# Design review: a three-helix minibinder against shikimate kinase

## The starting design and how it sits

The target is a bacterial shikimate kinase, an enzyme of the pathway that makes aromatic amino acids. The binder is an 86-residue minibinder built from three helices.

Target sequence: MRCKKVFLVGFMCSGKTTVGKSLAKTMGWNFVDVDQEVERSEGMTIEKIFSLKGEEYFRRREWQTLMEISKGEGIVISTGGGLGASPEAMEWMKERGLVVWLKVSFDTFLKRCGEDPKRPLLKRSTEEILRLFEDRSKVYSTAHLTLEGEKDCEVLVKDIMEACNGY

Starting binder sequence: MSELEKLLEELKEAYKEIEELLKELEGDDTEEAKYYKARLEYIKRMIEFLIEDIGEFSPEDLQDFLNVFRWGIGQAKEYLEKKRAQ

A model of the two together, with the target as the first chain:
């Protein structure tokens, strides 16, 4: 493989974890989700981190965790929707591996996640969520590769592997 | 001056530059200005984080952050230059 790392970006519920795990398994690589790693290292959920330590603390942990896991090679990294939507984090990742946007429509997002009470974002109005979705998509669109996240996981994995080989 | 002390000074210089740019963006209510204000505020908060925990980062990591932050600052400066030319 010409690329040594794959970063997956995209709005919540775009399939980053499912595709990332399947891609890593197919390539014989490791898979890490940044937000899951923050939860593991903190010993608490993201919701509790926000409540007890604040959003700024969580964003610092996201960055620190991204940097730590990016020192390895042969890894697929799923980023949180906020971290991957920072222009600076996007540029940082693009210098270190293949960045892939798993793009889904707003309707697909609603169908997959519209009723999940565990996601802090979903406590906002639909209008606020749509604005956030649109704003974040502006940054995600600067990724190296954009794929339609509604496609079958096997197709997405194949497309990412082809891009990684041509990297 | 040590490599770490040099990088700390560069972070502080970037911080001051951001404060100046944010001041220049005051009163510009366009959507493009709001975009650069938000990016500069983000970089400013990240610099505060790096300075607070500076011992947690290698000089190489700090240089990488400086590079992407200066890229972001530069884009805000380009916006302001284009606006002044109008």
């Amino acid at each position: 493989m010409r690329c040594k790392k794959v970063f997956l970006v995209g709005f919540m519920c775009s399939g980053k974890t499912t595709v990332g795990k399947s891609l890593a398994k197919t390539m014989g690589w490791n898979f890490v989700d940044v937000d899951q790693e923050v939860e593991r290292s903190e010993g608490m959920t993201i919701e509790k981190i926000f409540s007890l330590k604040g959003e700024e603390y969580f964003r610092r942990r996201e960055w620190q965790t991204l940097m730590e896991i990016s020192k390895g090679e042969g890894i697929v990294i799923s980023t949180g929707g906020g971290l991957g939507a920072s222009p600076e984090a996007m540029e940082w990742m693009k210098e270190r591996g293949l960045v892939v946007w798993l793009k889904v429509s707003f309707d697909t997002f609603l169908k997959r996640c519209g009723e999940d009470p565990k996601r802090p974002l979903l406590k906002r109005s639909t209008e606020e969520i749509l604005r956030l979705f649109e704003d974040r998509s502006k940054v995600y669109s600067t990724a190296h590769l954009t794929l339609e996240g509604e496609k079958d996981c096997e197709v997405l994995v194949k497309d990412i592997m082809e891009a990684c080989n041509g990297y | 001056m040590s490599e770490l002390e040099k990088l700390l000074e560069e972070l502080k210089e970037a911080y001051k530059e951001i404060e100046e740019l944010l001041k220049e963006l005051e009163g510009d209510d366009t959507e493009e200005a709001k975009y650069y204000k938000a990016r500069l505020e983000y970089i400013k908060r990240m610099i505060e984080f790096l300075i607070e925990d500076i011992g947690e980062f290698s000089p190489e990591d700090l240089q990488d952050f400086l590079n992407v932050f200066r890229w972001g600052i530069g884009q805000a400066k380009e916006y302001l230059e284009k606006k002044r030319a109008q």

All structures and outcomes below were computed, not measured, so every statement about binding is a model's prediction and not a laboratory result.

The binder's helices 2 and 3 lay against a mostly helical surface of the target. At one end, binder Arg39 rested on target Pro87 and formed a salt bridge with target Glu88, while binder Trp71 covered Pro87 and Glu91. In the middle, binder Tyr42 hydrogen-bonded to target Trp63, with binder Met46 and Phe65 packed against the same tryptophan. At the other end, binder Phe49 and Glu52 met target Arg60. On helix 3, binder Asp61 and Asp64 paired with target Lys71 and Arg96. The site therefore mixes a greasy centre with charged residues of both signs.

Each mutant below was compared with the reference, meaning the best design up to that point.

## I43R/F57M/F65L

This mutant changed two helix residues and one loop residue. Predicted binding was greatly reduced, and the starting design stayed the reference. Before the change, binder Ile43 packed on target Glu88, Phe65 packed on Trp63 and Met67, and Phe57 had no steady partner. Afterwards the model could not place the binder with confidence, so no new contacts can be read. An arginine near Glu88 might have been expected to help, so the contacts do not explain the failure, and the three mutations cannot be separated.

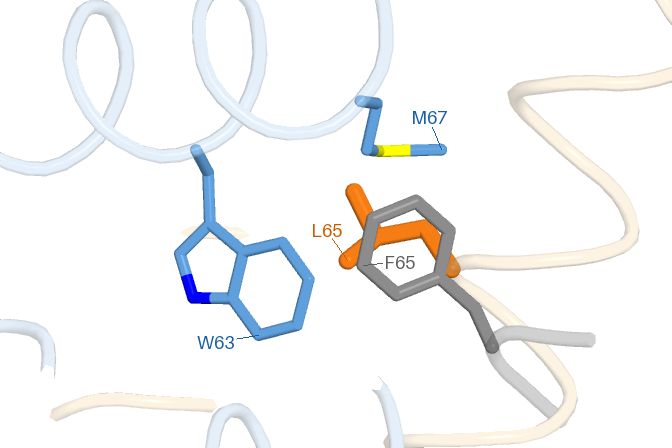
Close-up of F65L with the old side chain in gray, the new one in orange, and target residues Trp63 and Met67 in blue. Here and below, any dashes link polar atoms that lie close in one sampled model; the text counts only contacts that most of the models share.

## Y42F/F49R/F69Y

Here two helix 2 residues and one helix 3 residue were replaced. The calculation strongly disfavored the mutant, and the reference did not change. Binder Tyr42 had hydrogen-bonded to target Trp63, Phe49 had packed on target Arg60, and Phe69 had only grazed target Glu88. No reliable placement came out for the mutant. One plausible reason is that F49R set a positive charge beside the positive Arg60, but Y42F also removed the hydroxyl group that tyrosine needs for its hydrogen bond, and no single mutation can be blamed.

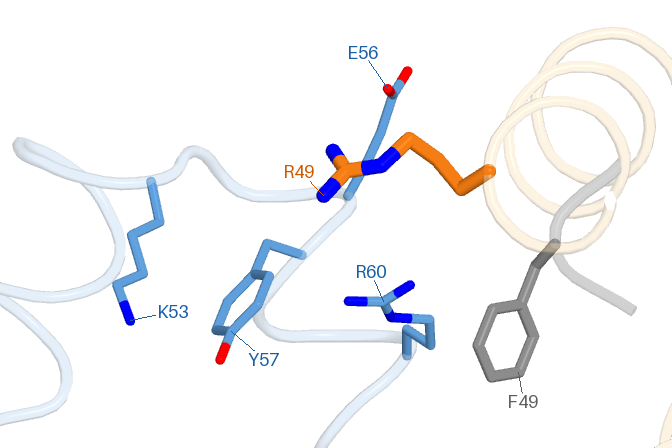
Close-up of F49R, with target residues Lys53, Glu56, Tyr57 and Arg60 drawn.

## R39F/F57W

This mutant put aromatic residues at helix 2 position 39 and loop position 57. It was predicted to impair binding severely, so the starting design was kept. Binder Arg39 had packed on target Pro87 and bridged target Glu88, whereas Phe57 had touched nothing steadily. The mutant's position on the target was too uncertain to interpret. Phenylalanine carries no charge to answer Glu88, which may have mattered, though F57W was changed at the same time.

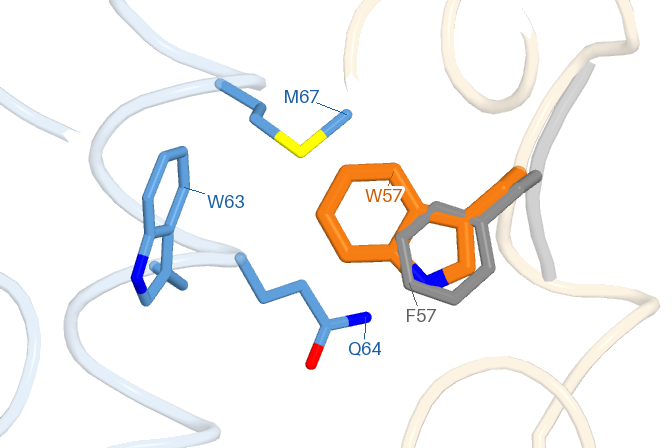
Close-up of F57W, with the variant laid onto the earlier design's pose and target residues Trp63, Gln64 and Met67 drawn.

## F49S

A single mutation replaced the large aromatic residue at helix 2 position 49 with a small polar one. Predicted affinity increased by a large margin, and F49S was carried forward as the new reference. Binder Phe49 had packed on target Arg60; Ser49 hydrogen-bonded to it instead, through both its side chain and its backbone. The whole pose shifted. Binder Asp53 and Glu56 now formed salt bridges with Arg60, and Leu50 packed on it, while Asp61 lost its packing on target Met67 and Asp64 lost its salt bridge with Arg96. The smaller side chain probably let the binder's acidic residues gather around this arginine.

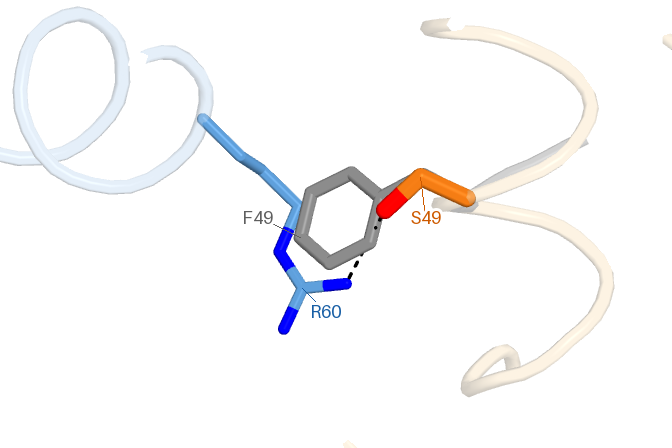
Close-up of F49S, with the old binder laid onto the new pose and target residue Arg60 drawn.

## R39A

This single mutation cut the helix 2 arginine back to a methyl group. Predicted binding was greatly reduced, and the F49S design remained the reference. Binder Arg39 had still been packing on target Pro87 and bridging target Glu88, and alanine can do little of the first and none of the second. The model lost confidence in the pose altogether. Because nothing else was changed, the result points to Arg39 itself, most likely through its charge, its length or both.

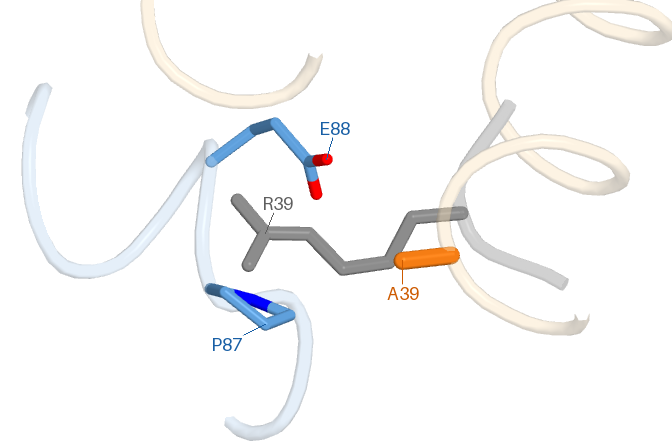
Close-up of R39A, with target residues Pro87 and Glu88 drawn.

## E56N/E60D

Two binder acids were altered, one in the loop and one at helix 3 position 60. The modelled interaction became weaker, and the reference was retained. Binder Glu56 had bridged target Arg60, but Asn56 only brushed target Gln64. Binder Glu60 had bridged target Lys71, and Asp60 reached no steady partner. The backbone hydrogen bond from binder Ser49 to Arg60 also disappeared. Losing a charge at one position and side-chain length at the other fits the weaker prediction, without showing which counted more.

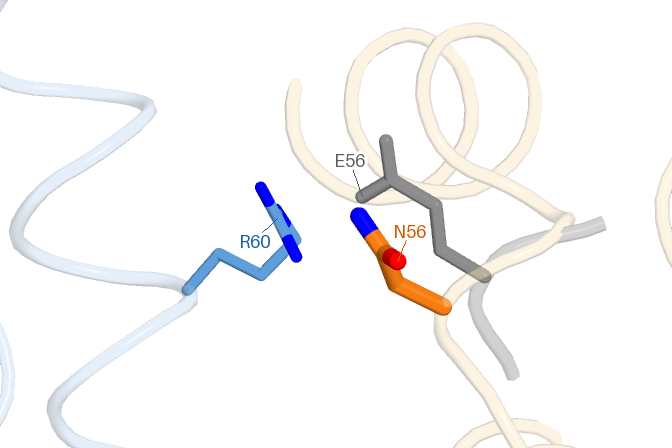
Close-up of E56N, with target residue Arg60 drawn.

## R45K/D61I

This mutant exchanged one basic residue for another on helix 2 and an acid for a greasy residue on helix 3. Predicted binding was improved, and both mutations entered the reference. Binder Lys45 kept the packing and salt bridge that Arg45 had made with target Glu56. Binder Asp61 had made no steady contact since the pose shifted; Ile61 lay at the edge of target Gln64, Met67 and Glu68. Binder Asp64 also gained a salt bridge with target Lys71. A greasy residue suits the neighborhood of Met67 better than an unpaired acid, which may explain part of the gain, but the two mutations were not tested apart.

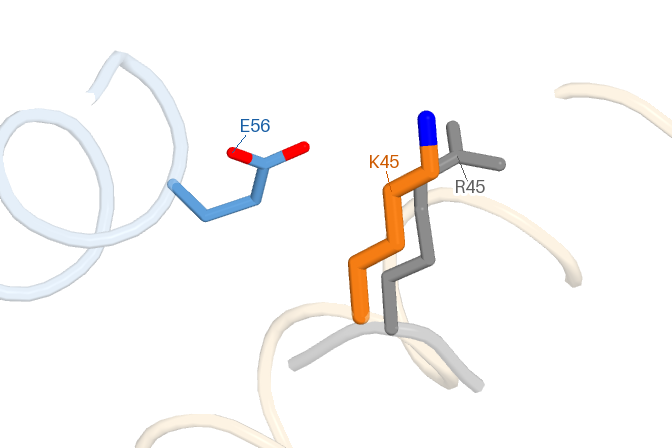
Close-up of R45K, with target residue Glu56 drawn.

## I43F/L50V

Two greasy helix 2 residues were swapped for other greasy ones. Predicted binding was essentially unchanged, so the reference stayed as it was. Binder Phe43 packed on target Glu88 as Ile43 had, and Val50 packed on target Arg60 as Leu50 had. Around them, Arg39 exchanged its packing on Pro87 for a hydrogen bond to target Ser86, Ile61 settled onto Met67 and Glu68, and Val68 left Glu88. Both positions kept their greasy character, which fits the flat result.

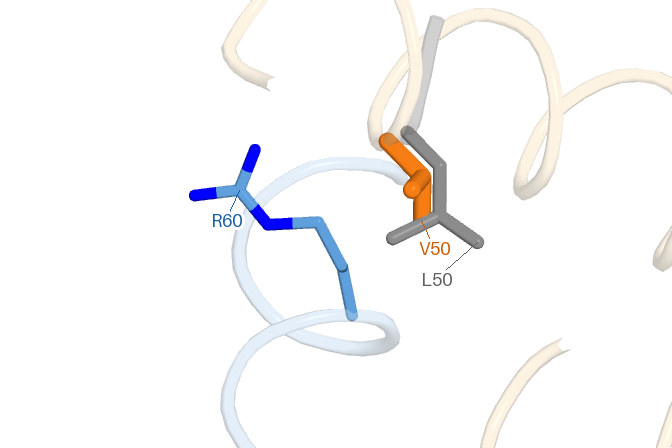
Close-up of L50V, with target residue Arg60 drawn.

## A33S

This mutation added a hydroxyl group at helix 2 position 33. The calculation saw no real difference, and the reference was not replaced. Neither binder Ala33 nor Ser33 made steady contact with the target, so a small change there had little opportunity to affect the interface.

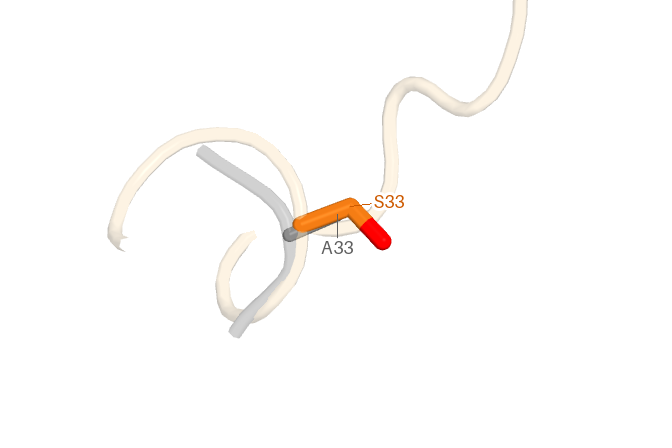
Close-up of A33S, where no target residue is close enough to be drawn.

## R39D

Here the helix 2 arginine became an acid. The mutation was strongly disfavored by the calculation, and the reference held. Binder Arg39 had packed on target Pro87 and bridged target Glu88; with aspartate there, no trustworthy pose emerged. Reversing the charge would set two negative groups near each other, a likely source of trouble. Since R39A alone had also failed, losing the arginine appears to be costly even without repulsion.

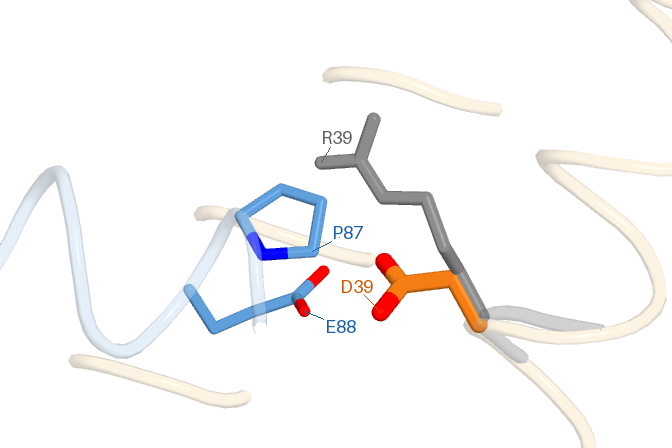
Close-up of R39D, with the variant laid onto the earlier design's pose and target residues Pro87 and Glu88 drawn.

## I43F/E48K

This mutant paired the phenylalanine at position 43 with a charge reversal at position 48, both on helix 2. Predicted affinity stayed about level, and the reference was kept. Binder Phe43 again packed on target Glu88. Neither Glu48 nor Lys48 had a steady target contact, so the reversed charge had no clear partner to gain or lose. Arg39 again traded its packing on Pro87 for a hydrogen bond to Ser86.

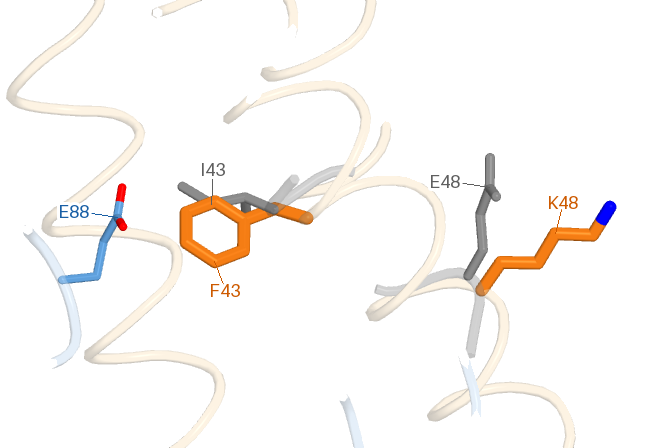
Close-up of I43F/E48K, with target residue Glu88 drawn.

## K45G/W71L/G72A

Three positions changed, one on helix 2 and two on helix 3. The mutant was predicted to bind less well, and none of its mutations was carried forward. Binder Lys45 had packed on and bridged target Glu56, while Gly45 hardly met it. Binder Trp71 had covered target Pro87, Glu88 and Glu91, while Leu71 merely grazed Glu91. Position 72 stayed at the edge of Glu88 throughout. Losing a charged side chain and a broad aromatic one could each have contributed, and the mutant cannot divide the cost between them.

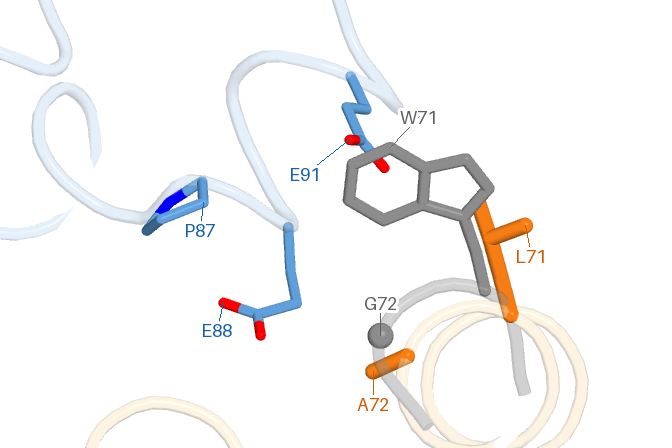
Close-up of W71L/G72A, with target residues Pro87, Glu88 and Glu91 drawn.

## M46L/L50M/V68A

This mutant reshaped three greasy positions, two on helix 2 and one on helix 3. The modelled interaction got stronger, and all three mutations joined the reference. Binder Leu46 kept Met46's packing on target Arg59 and Arg60 and added Trp63. Met50 still packed on Arg60. Ala68 kept only Trp63, where Val68 had also touched Glu88 and Trp92. Nearby, binder Ile61 packed more firmly on target Met67 and Glu68, and Asp64 gained a salt bridge with Arg96. The smaller Ala68 may have let helix 3 settle closer, though that remains a guess.

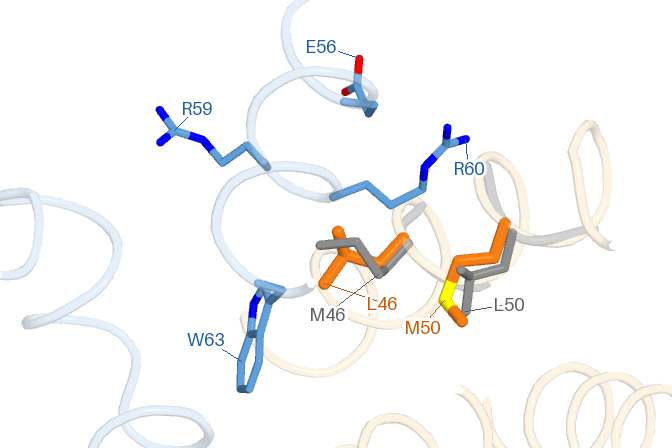
Close-up of M46L/L50M, with target residues Glu56, Arg59, Arg60 and Trp63 drawn.

## F65I

A single mutation replaced the helix 3 phenylalanine with a branched, non-aromatic residue. Predicted binding was practically the same, so the reference was unchanged. Binder Ile65 kept Phe65's packing on target Trp63 and Met67 but not on Gln64. Other contacts shifted in both directions: binder Glu56 gained a backbone hydrogen bond to Gln64, while Asp64 lost its bridge to Arg96. Greasy bulk, more than aromaticity, seems to be what this position needs.

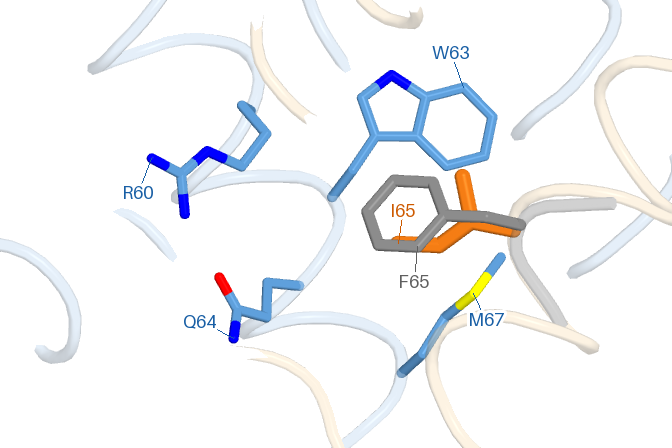
Close-up of F65I, with target residues Arg60, Trp63, Gln64 and Met67 drawn.

## R39N/F65M/W71K

This mutant altered one helix 2 residue and two on helix 3. It was disfavored by the calculation, and the reference stood. Binder Asn39 still packed on target Pro87 but offered Glu88 a hydrogen bond in place of a salt bridge. Met65 kept all of Phe65's partners. Lys71 gave up Trp71's contacts with Pro87, Glu88 and Glu91 for a salt bridge with target Glu95. Binder Asp64 also lost its bridge to Lys71. The lost aromatic surface at position 71 is a reasonable suspect, but the weaker pairing at position 39 is another.

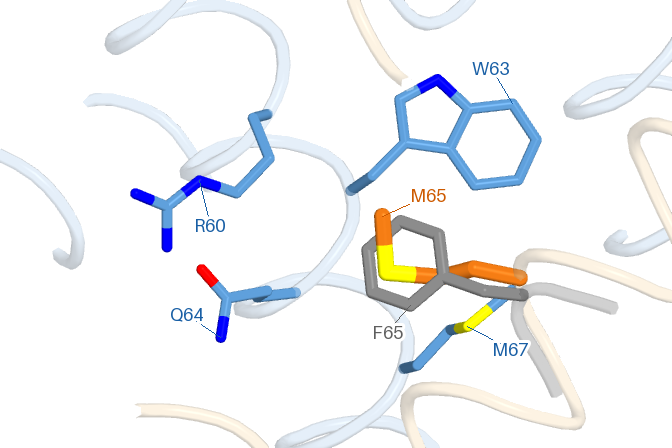
Close-up of F65M, with target residues Arg60, Trp63, Gln64 and Met67 drawn.

## M50L

This mutation returned helix 2 position 50 to leucine, leaving the rest of the reference intact. Predicted affinity barely moved, and the reference kept its methionine. Both side chains packed on target Arg60, although binder Asp64 lost its salt bridge with Lys71. The two residues are similar in size and greasiness, which fits the result. It also suggests that L50M contributed little to the earlier gain of M46L/L50M/V68A.

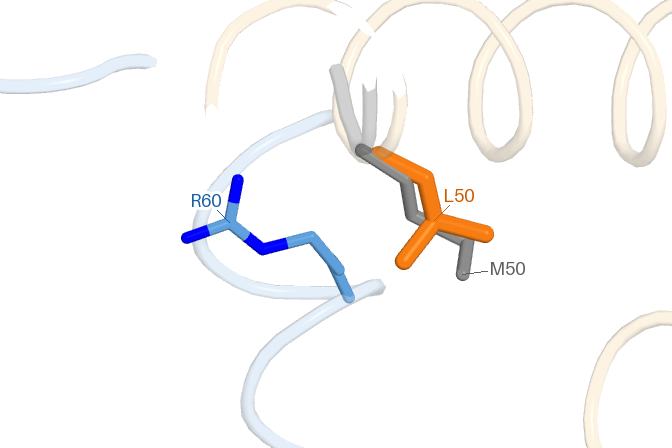
Close-up of M50L, with target residue Arg60 drawn.

## Y42W/I43F/I61V

Two helix 2 residues and one on helix 3 were changed together. Predicted binding fell sharply, and the reference was retained. Binder Tyr42 had hydrogen-bonded to target Trp63; Trp42 packed on target Glu56 and Arg59 instead. Binder Leu46 lost its packing on Arg59 and Trp63, and Val61 made looser contact than Ile61 had. Phe43 held its place on Glu88, as before. The bulkier Trp42 may have disturbed the centre of the interface, but I61V was not tested alone.

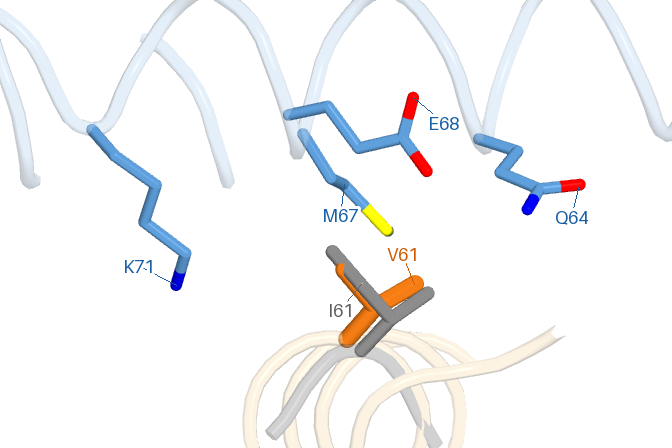
Close-up of I61V, with target residues Gln64, Met67, Glu68 and Lys71 drawn.

## L46E/W71H

This mutant placed an acid at helix 2 position 46 and a smaller aromatic residue at helix 3 position 71. It was predicted to impair binding badly, and the reference was not displaced. Binder Leu46 had packed on target Arg59, Arg60 and Trp63, and Trp71 on Pro87, Glu88 and Glu91. The prediction gave no dependable pose. A charged residue is a poor substitute for leucine against Trp63, although the nearby arginines might have welcomed it, and W71H may share the blame.

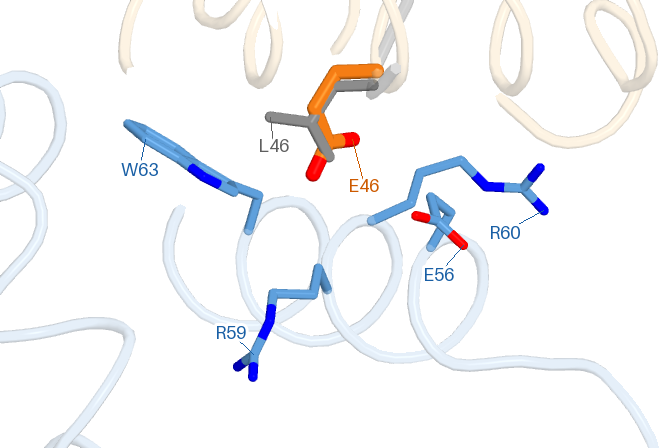
Close-up of L46E, with the variant laid onto the earlier design's pose and target residues Glu56, Arg59, Arg60 and Trp63 drawn.

## The final design

The best design overall was the reference reached with M46L/L50M/V68A, which also carried F49S and R45K/D61I. Its predicted binding was far better than that of the starting design, and its interface was modelled with confidence.

Final binder sequence: MSELEKLLEELKEAYKEIEELLKELEGDDTEEAKYYKARLEYIKKLIESMIEDIGEFSPEILQDFLNAFRWGIGQAKEYLEKKRAQ

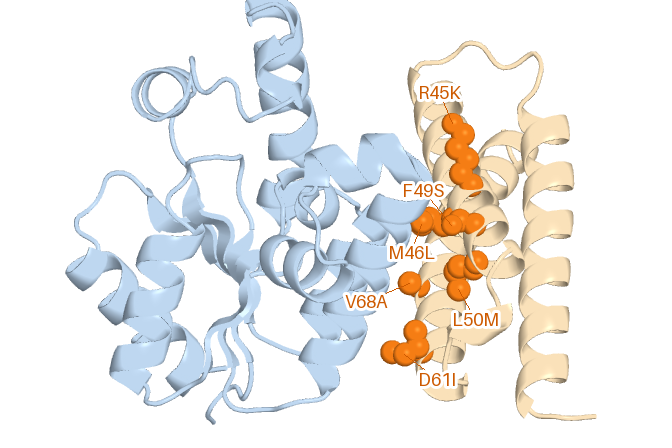
The whole final complex, with the target in pale blue, the binder in pale orange, and the side chains that differ from the start shown as orange spheres.

## What this target wants from a binder

The predictions favor a long, positive side chain at binder position 39, set against target Pro87 and Glu88. Alanine and aspartate each failed there alone, and phenylalanine and asparagine appeared only in mutants that lost ground. Target Arg60 wants the opposite: a small polar residue at position 49, with acids at 53 and 56 close by. Arginine at 49 and asparagine at 56 both belonged to weaker mutants, though never alone.

The centre, around target Trp63 and Met67, favors greasy side chains. Leucine at 46 and isoleucine at 61 came in with improved mutants, as did the small alanine at 68. Position 65 accepted isoleucine in place of phenylalanine. Tyrosine at 42 is best kept, since both mutants that replaced it did much worse, although other mutations came with them. Tryptophan at 71 deserves the same caution: leucine, lysine and histidine all appeared in losing mutants. Asp64, never varied, sits well placed for target Lys71 and Arg96.

Some positions look forgiving. Position 50 accepted valine, leucine or methionine, position 43 tolerated phenylalanine, and positions 33 and 48 had little influence in the changes tried. What the predictions advise against is removing the positive charge opposite Glu88, crowding Arg60 with bulk or another positive charge, and placing a charged residue against Trp63. That last warning rests on a combined mutant and is the least certain.